A phenylalanine on a surface loop of bacterial catechol 2,3-dioxygenase marks the site considered here, its ring surrounded by side chains from two helices of a 63-residue minibinder. Nothing has been tested at the bench: the structures, like every effect on binding, are a model's predictions.

Target sequence: MANNGPKSGTGNPRGAPRRGLWRRGLAEAFGSRGMTLNIDHVALNAVSLEKEVQFFVDFLGLEILQKWESPRQAYVGSKEGPVIGLIENPDYDGSVFTMAHLAFSVPESEFDGWVKKINESDLPVIAGPREQRGGRTILFRTPSKNIVEVCYPEARKTIEQKAY

Starting binder: MEQVRRTLTYLEGQARQLDNKGDRREALRLLRELRRAVNRGEVTEAQANEGLERIAFSYIYDV

Structure prediction before any mutation:
């Protein structure tokens, strides 16, 4: 309840009801713990939509969730995982420097199998396998040159307990 | 090559601040070698950017 704009007396002033400043009342009512915001999806360029979808489905083991033909786009993912949008853009130039990437966590016991699969593919490895955050990681490019990471443990399990 | 040179300078600054001594030393060594290759015209812009990404993800960043 954001009803903490104290007003003089019990009577309302004659004008229209005062709307409390949204920030003050809403912050107290909701608190940071009471609000929920989740990533709904991320979207990536796909130089060839078909090849990029094939990567996410056949190489990573995700599913096609939806496809569009006009304009050409797709959602890939799993029932309970994040939704990844793929938007066809033949002019996307993945050779321009970027640190933007998408990371998938895997069980530690499966990590070496992923390294083997990646290394046996034609997909370029950018970094790894190497130690990171108490586990290991490998980063490589998709057919559209998007950057994908496979790692363990989940980033959430590695977060240090600090005030920021 | 303007962006490549700006990125080189930025990553050098980040590498100097690394706590891990081995990563700091190796990142700075590789950045210096890449800067020399850029200055000598020995790499394309695409090759230079690939090198910058390799250095950044191998030694500098943990995200």
């Amino acid at each position: 309840m954001a009803n903490n704009g104290p007003k003089s007396g019990t009577g309302n002033p004659r004008g229209a009801p005062r709307r409390g400043l949204w920030r003050r009342g809403l912050a107290e009512a909701f608190g940071s713990r009471g609000m929920t915001l989740n990533i709904d999806h991320v979207a990536l360029n796909a130089v060839s939509l078909e090849k990029e979808v094939q990567f996410f489905v056949d190489f990573l083991g995700l599913e096609i969730l939806q496809k569009w033909e006009s304009p050409r786009q797709a959602y890939v993912g799993s029932k309970e995982g994040p939704v990844i949008g793929l938007i066809e853009n033949p002019d996307y130039d993945g050779s321009v420097f970027t640190m933007a990437h998408l990371a998938f966590s895997v069980p530690e016991s499966e990590f070496d199998g992923w390294v083997k699969k990646i290394n046996e593919s034609d997909l370029p490895v950018i970094a790894g396998p190497r130690e990171q955050r108490g586990g290991r990681t490998i980063l490589f490019r998709t057919p559209s040159k998007n950057i994908v990471e496979v790692c363990y443990p989940e980033a959430r399990k590695t977060i240090e307990q600090k005030a920021y | 090559m303007e962006q490549v040179r700006r990125t080189l300078t930025y990553l050098e600054g980040q590498a100097r601040q690394l706590d891990n001594k081995g990563d700091r030393r190796e990142a700075l060594r590789l950045l210096r070698e890449l800067r020399r290759a850029v200055n000598r015209g020995e790499v394309t812009e695409a090759q230079a950017n690939e090198g910058l990404e390799r250095i950044a993800f191998s030694y500098i960043y943990d995200v």

Residues numbered up to 63 below belong to the binder, and those from 95 upward to the target. At the outset, the target's Phe97 touches Thr7 on the binder's first helix and Asn49, Leu52 and Glu53 on its third. Farther along that helix, the binder's Phe57 lies among the target's Met99, His101, Ile126, Leu139 and Ile147, while the binder's tail runs past Arg130, Gln132 and Arg133. Each mutant is made from the working design, the best so far, and replaces it only if it scores higher.

## Mutant 1: positions 53, 54 and 61

Changing Glu53 to Ser, Arg54 to Leu and Tyr61 to Asn gives a better predicted binder. Ser53 hydrogen-bonds to the target's Arg141 in place of a salt bridge, Leu54 gives up a bond to the Val125 backbone, and Asn61 stays against Met99 while its backbone bond moves from Arg130 to Gln132. The binder's Asp62 loses its salt bridge with Arg130, but Asn49 and Ala56 gain contact along the Ser95 to Phe97 loop. A closer fit there may outweigh the polar losses. All three mutations are carried forward.

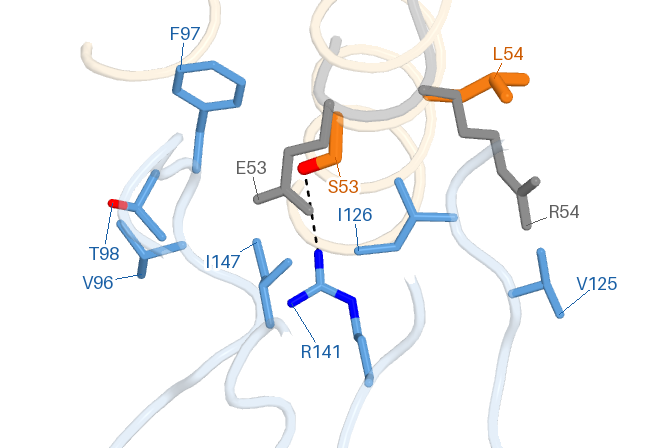
Glu53 to Ser and Arg54 to Leu near Phe97, Ile126 and Arg141, with old side chains gray, new ones orange and target residues blue. Throughout, dashed lines are the polar contacts of just the one model drawn; a bond that most other predictions lack is treated as absent in the text.

## Mutant 2: positions 3, 7, 54 and 61

With Gln3 to Tyr, Thr7 to Met, Leu54 to Asp and Asn61 to Trp, the design is inferior by the score. Tyr3, Met7 and Trp61 all touch the target's Phe97, and Asp54 only grazes Ile126. However, Asn49 shifts its hydrogen bond from the Ser95 backbone to that of Phe97, and Ala56 leaves Met99. The added bulk may disturb the existing fit.

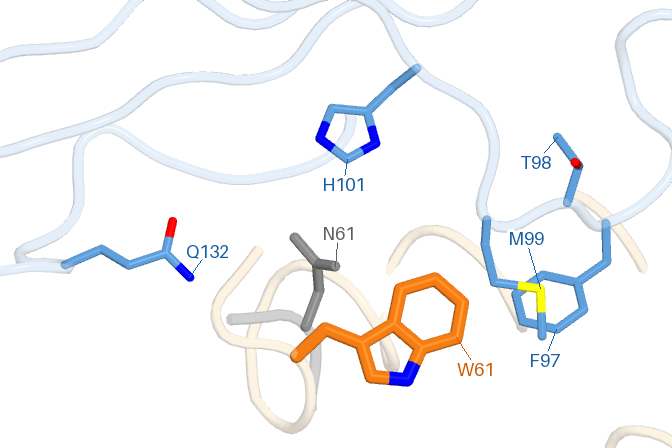
Asn61 to Trp beside the target's Phe97, Met99 and Gln132.

## Mutant 3: positions 11, 46, 57 and 62

Leu11 to Gln, Ala46 to Val, Phe57 to Tyr and Asp62 to Glu leave predicted binding about the same. Tyr57 keeps the ring's contacts and adds hydrogen bonds to the target backbone at Thr98 and Met99. Val46 rests on Ser95 and Glu62 still bonds to Arg133, but Gln11 largely withdraws from Phe97. Gains and losses may cancel, and the working design stays.

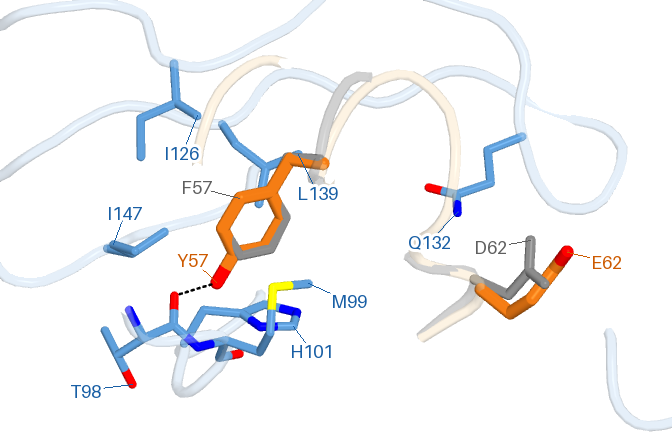
Phe57 to Tyr and Asp62 to Glu, with the target's Thr98, Met99, Leu139 and Gln132.

## Mutant 4: positions 56, 57, 58 and 63

The combination of Ala56 to Glu, Phe57 to Tyr, Ser58 to Lys and Val63 to Thr is far less likely to bind, by the model. It cannot be placed reliably on the target, so only the old contacts offer clues. Ala56 lies against Phe97 and Met99, an awkward spot for a carboxylate, and a lysine at 58 could be repelled by nearby Arg130.

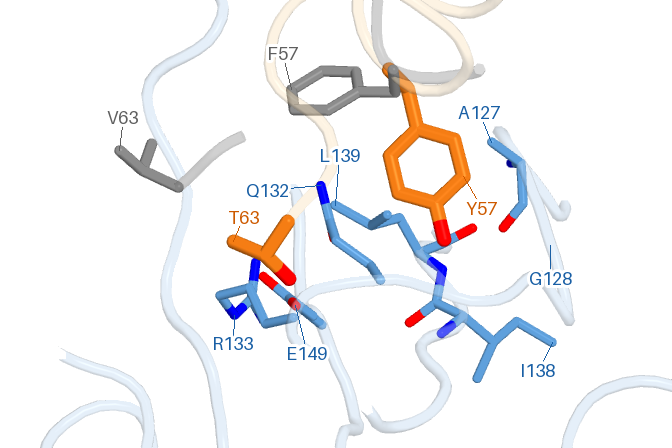
Phe57 to Tyr and Val63 to Thr, overlaid on the earlier pose near the target's Gln132, Arg133 and Leu139.

## Mutant 5: positions 7, 57 and 61

Thr7 to Lys, Phe57 to Trp and Asn61 to Lys make a much poorer predicted binder. Trp57 meets the same target residues as phenylalanine, and Lys7 bonds to the Phe97 backbone. Lys61 leaves Met99 and forms a salt bridge with Glu149, but brings its positive charge close to Arg130 and Arg133. That repulsion, or a tight fit for the larger ring, could be responsible.

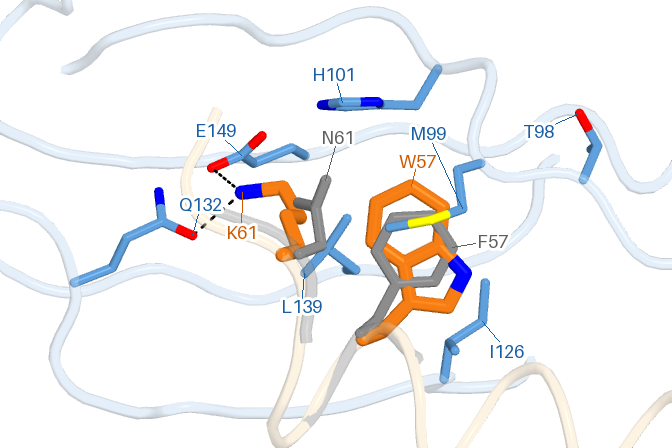
Phe57 to Trp and Asn61 to Lys among the target's Met99, His101, Leu139 and Glu149.

## Mutant 6: positions 52, 57 and 62

A mutant bearing Leu52 to Ile, Phe57 to Met and Asp62 to Asn is far inferior by the score. Ile52 and Asn62 preserve their contacts with the target's Phe97 and Arg133. Met57 keeps its hydrophobic neighbours but loses His101 and the backbone bond to Arg130, suggesting that a flexible chain fills this pocket less well than a flat ring.

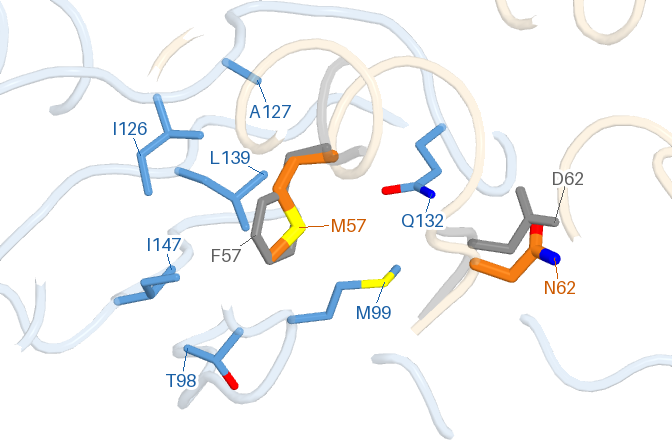
Phe57 to Met and Asp62 to Asn, with the target's Met99, Ile126, Leu139 and Gln132.

## Mutant 7: positions 3, 49, 58 and 62

After Gln3 to Met, Asn49 to Tyr, Ser58 to Leu and Asp62 to Leu, binding is much less likely, by the model. No dependable arrangement of the complex emerges. In the working design, Asn49 fits against the target's Ser95, Val96 and Phe97 and bonds to the Ser95 backbone. A tyrosine may be too large there, although the other mutations could contribute.

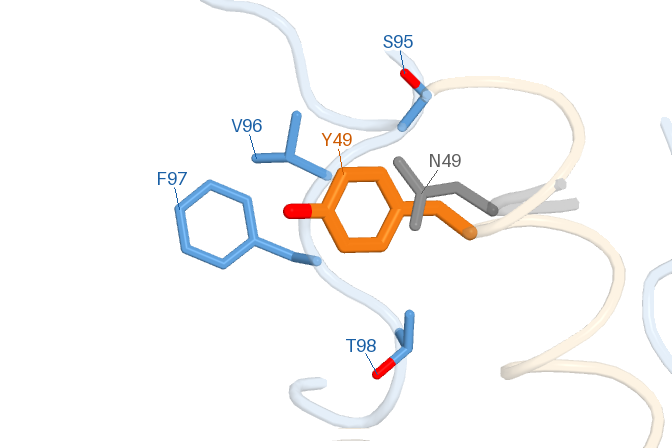
Asn49 to Tyr beside the target's Ser95, Val96 and Phe97.

## Mutant 8: positions 54, 57 and 58

Leu54 to Ala, Phe57 to Glu and Ser58 to Gly yield a poorer predicted binder. Positions 54 and 58 remain at the edge of the interface. Glu57 retains the target's Ile126 and Leu139 but loses Met99, His101 and Ile147, and the binder's Ala56 and Asn61 also leave Met99. A charged group probably suits this greasy pocket badly, and glycine may loosen the helix.

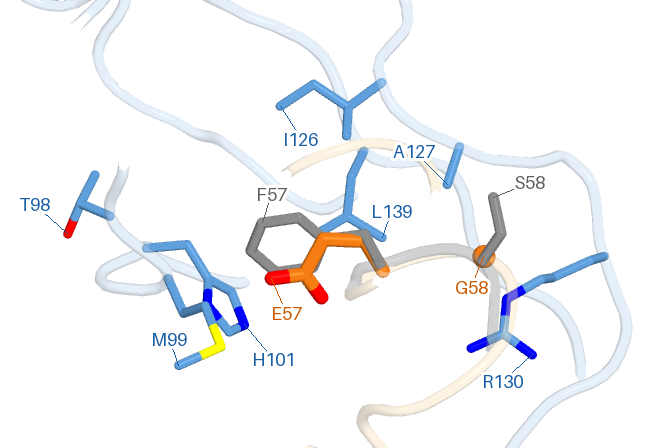
Phe57 to Glu and Ser58 to Gly near the target's Ile126, Arg130 and Leu139.

## Mutant 9: positions 49, 52, 54 and 57

Together, Asn49 to Ile, Leu52 to Arg, Leu54 to Tyr and Phe57 to Tyr are far inferior by the score. The model settles on no trustworthy position for the binder. Isoleucine lacks the amide with which Asn49 can bond to the target backbone, and arginine puts a charge where Leu52 covers Phe97. Either could weaken the hold on that loop.

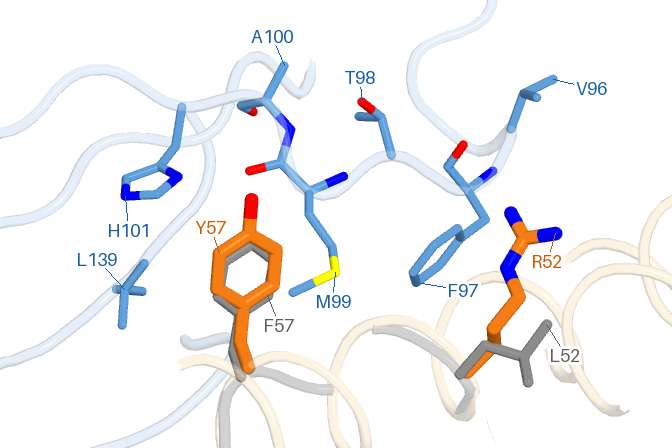
Phe57 to Tyr and Leu52 to Arg, overlaid on the earlier pose beside the target's Phe97, Met99 and His101.

## Mutant 10: positions 39, 53, 54 and 62

Asn39 to Asp, Ser53 to Val, Leu54 to Arg and Asp62 to Gln make the design more likely to bind, by the model. Val53 exchanges the hydrogen bond to the target's Arg141 for nonpolar contact with both Phe97 and Ile126, while the binder's Glu50 now forms a salt bridge with Arg141. The restored Arg54 lies along Ile126 and bonds to the Val125 backbone. Asp39 has no lasting target contact, and Gln62 keeps the backbone bond to Arg133. Fuller coverage of the hydrophobic surface plausibly helps, and all four mutations enter the working design.

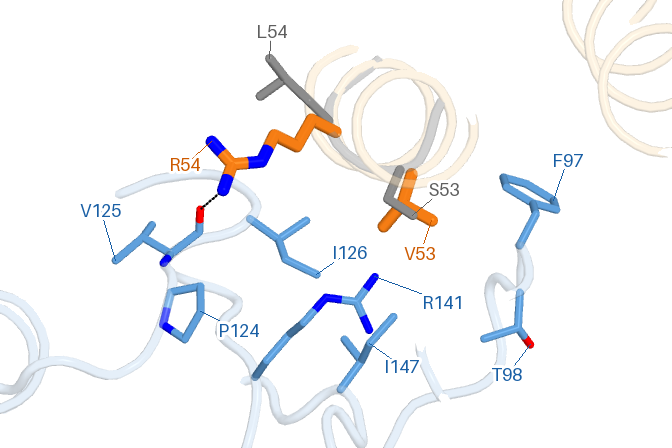
Ser53 to Val and Leu54 to Arg, with the target's Phe97, Val125, Ile126 and Arg141.

## Mutant 11: positions 3, 7 and 24

The mutant with Gln3 to Arg, Thr7 to Ile and Arg24 to Ser is superior by the score. Neither Arg3 nor Ser24 touches the target consistently. Ile7 meets Phe97 as threonine did, keeping the branched shape while replacing a hydroxyl with hydrocarbon. That should suit an aromatic neighbour, though its effect is not isolated and Ala56 loses contact with the same ring. This becomes the working design.

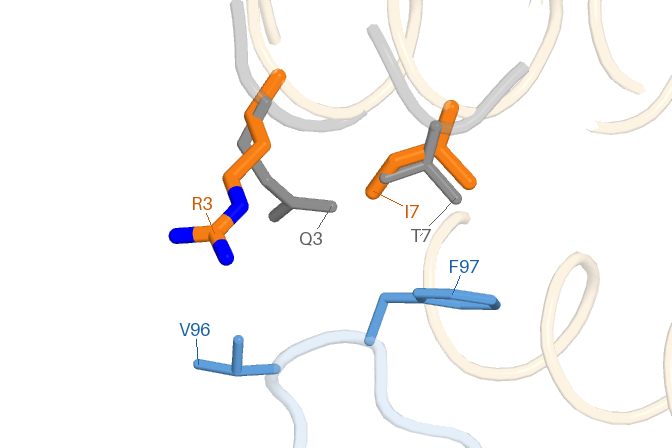
Thr7 to Ile and Gln3 to Arg near the target's Val96 and Phe97.

## Mutant 12: positions 7, 52 and 57

Ile7 to Val, Leu52 to Ile and Phe57 to Tyr produce a poorer predicted binder. Val7 and Ile52 still reach the target's Phe97, but Leu11 loses it and Asn49 loses Val96. Tyr57 gains hydrogen bonds to His101 and the Met99 backbone while dropping the one to Arg130. Since Tyr57 was tolerated in mutant 3, the looser fit around Phe97 may matter more.

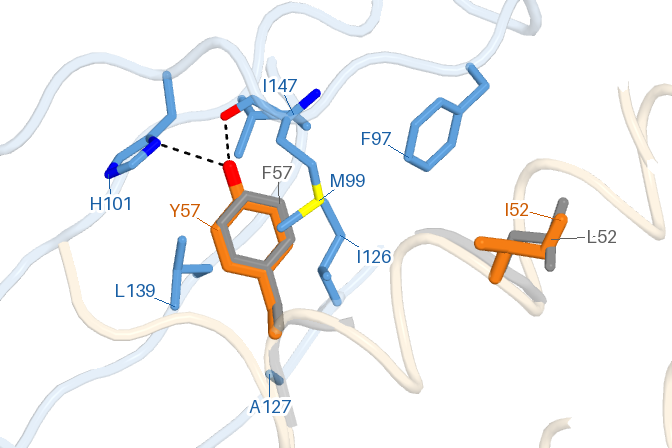
Phe57 to Tyr and Leu52 to Ile, with the target's Phe97, Met99 and His101.

## Mutant 13: positions 49, 54 and 63

By the model, Asn49 to Gln, Arg54 to Met and Val63 to Ile make binding less likely. The longer Gln49 bonds to the target backbone at Phe97 instead of Ser95 and no longer lies against the ring. Met54 keeps Ile126, and Ile63 adds contact with His101, but Gln62 loses its bond to Arg133. Asparagine's shorter reach may match the loop better.

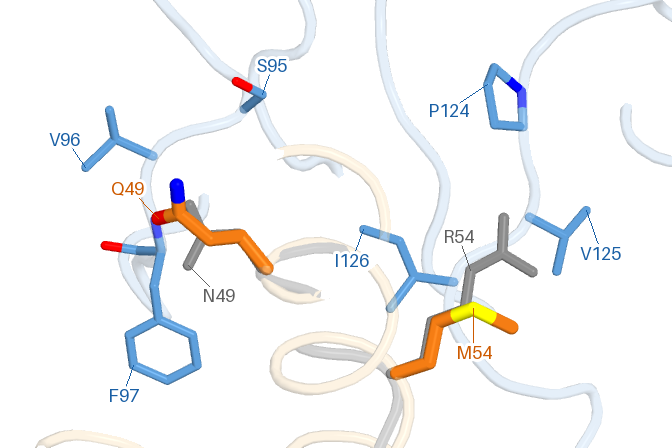
Asn49 to Gln and Arg54 to Met near the target's Ser95, Phe97 and Ile126.

## Mutant 14: positions 52, 54 and 57

Introducing Leu52 to Phe, Arg54 to Phe and Phe57 to Tyr leaves the design far inferior by the score. Phe52 still touches the target's Phe97, and Tyr57 keeps its pocket with added bonds to Met99 and His101. Phe54 merely brushes Ile126, where arginine made firmer contact. These modest differences do not explain so large a decline.

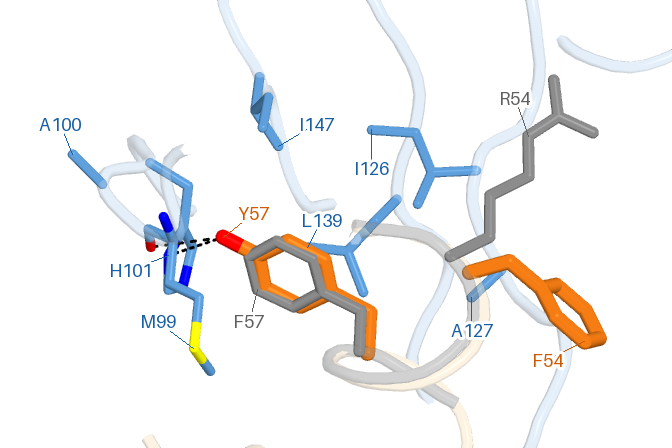
Phe57 to Tyr and Arg54 to Phe, with the target's Met99, His101 and Ile126.

## Mutant 15: positions 7, 11 and 50

Ile7 to Leu, Leu11 to Asn and Glu50 to Leu result in a much poorer predicted binder. Leu7 stays on the target's Phe97, but Asn11 falls away from it, and Leu50 cannot form the salt bridge with Arg141. The binder shifts, separating Phe57 from Ile147 and Asn61 from Met99. Losing a nonpolar contact and a charge pair together may unseat it.

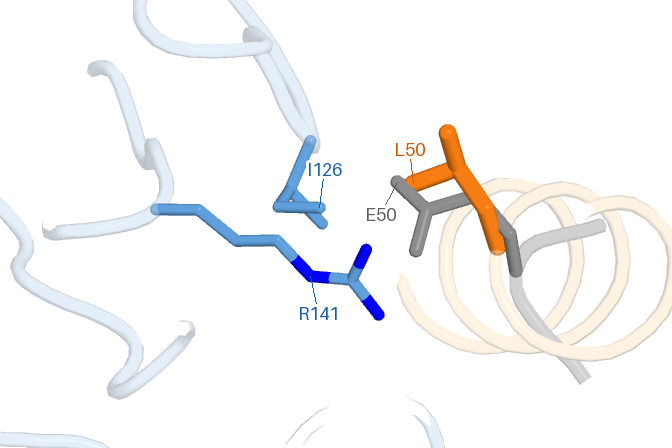
Glu50 to Leu beside the target's Ile126 and Arg141.

## Mutant 16: positions 7, 52 and 56

With Ile7 to Ala, Leu52 to Ile and Ala56 to Asn, the design is far less likely to bind, by the model. Each new residue keeps its target partner, Phe97 or Met99. Elsewhere, Leu11 loses Phe97, Phe57 loses Ile147 and Asn61 loses Met99. Alanine probably covers too little of the ring, and the larger, polar Asn56 may disturb the fit around Met99.

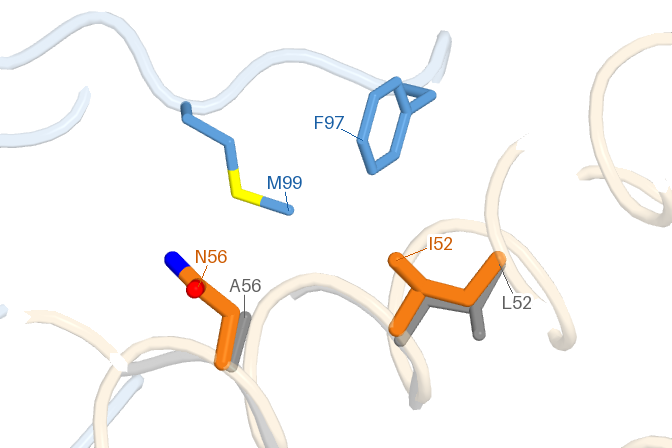
Leu52 to Ile and Ala56 to Asn against the target's Phe97 and Met99.

## Mutant 17: positions 50, 54, 57 and 62

Glu50 to Trp, Arg54 to Ile, Phe57 to Gln and Gln62 to Leu prove far inferior by the score. The binder's placement becomes too uncertain to describe. The mutations remove both the acid paired with the target's Arg141 and the ring in the pocket lined by Met99 and Leu139, which may leave too little to orient the helix.

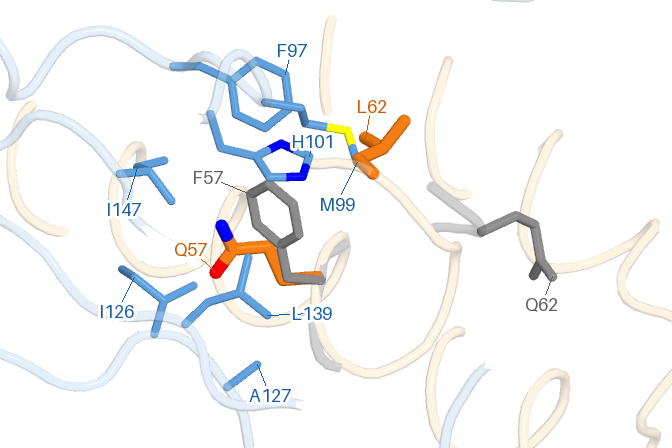
Phe57 to Gln and Gln62 to Leu, overlaid on the earlier pose with the target's Met99, His101 and Leu139.

## Mutant 18: positions 53, 54 and 58

A much poorer predicted binder follows from Val53 to Tyr, Arg54 to Tyr and Ser58 to Tyr. Tyr53 adds hydrogen bonds to the target's Val96, Thr98 and Arg141, and Tyr58 reaches Ala127, Gly128 and Arg130. Yet the binder moves, Tyr54 leaves the interface, and Asn49 loses its hold on Ser95, Val96 and Phe97. The large rings seem to make their contacts by displacing the helix.

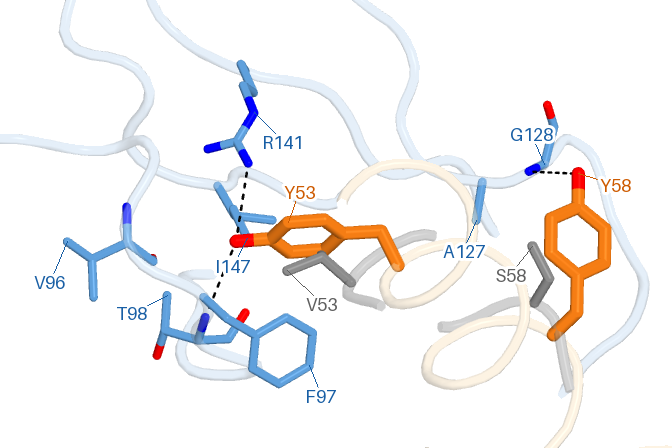
Val53 to Tyr and Ser58 to Tyr near the target's Phe97, Ala127 and Arg141.

## Mutant 19: positions 7, 49, 50 and 57

Ile7 to Lys, Asn49 to Asp, Glu50 to Phe and Phe57 to Leu make binding far less likely, by the model. Lys7 sets a charged side chain against the target's Phe97, and Asp49 bonds to the backbone there instead of at Ser95. Phe50 touches Arg141 without pairing with its charge, while Leu57, like methionine earlier, misses His101 and Arg130. Any of these may contribute.

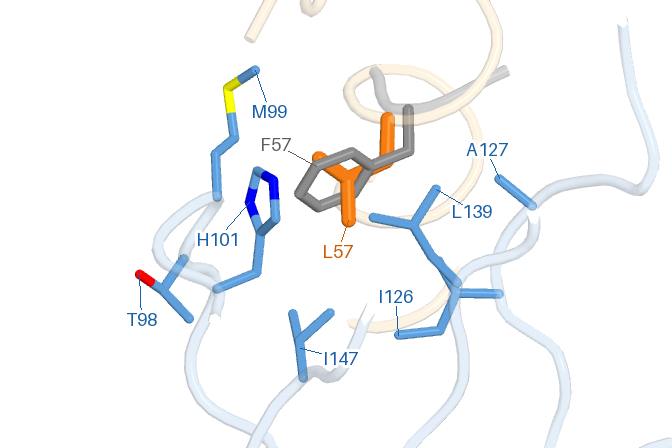
Phe57 to Leu among the target's Met99, Ile126, Leu139 and Ile147.

## What the target asks of a binder

The best design is mutant 11, a far better predicted binder than the start, with a confidently modelled interface. It carries Gln3 to Arg, Thr7 to Ile, Arg24 to Ser, Asn39 to Asp, Glu53 to Val, Tyr61 to Asn and Asp62 to Gln.

Final binder: MERVRRILTYLEGQARQLDNKGDSREALRLLRELRRAVDRGEVTEAQANEGLVRIAFSYINQV

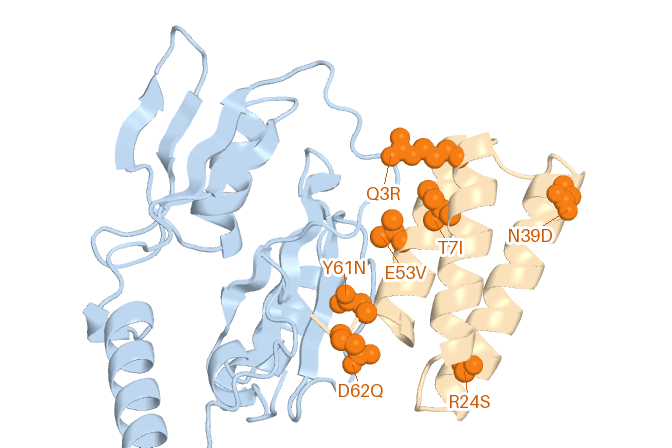
The whole final complex, with the target pale blue, the binder pale orange and side chains that differ from the start as orange spheres.

Because mutations always come in groups, individual preferences remain inferences. The predictions favor an aliphatic collar around the target's Phe97, formed by the binder's Ile7, Leu11, Leu52 and Val53, with Val53 also reaching Ile126. They favor phenylalanine at 57, in the pocket of Met99, His101, Ile126, Leu139 and Ile147. Tyrosine is tolerated there in one combination, whereas every mutant with tryptophan or a nonaromatic residue scores lower.

Around this core, the predictions favor asparagine at 49 for the Ser95 backbone, glutamate at 50 for Arg141, arginine at 54 along Ile126, and a small alanine at 56 beside Met99. The tail, Asn61 to Val63, holds Gln132 and Arg133 through backbone hydrogen bonds. The model's outcomes argue against charges in the hydrophobic patches, positive residues near Arg130 and Arg133, and added bulk along the third helix, where new contacts can come at the expense of the overall fit.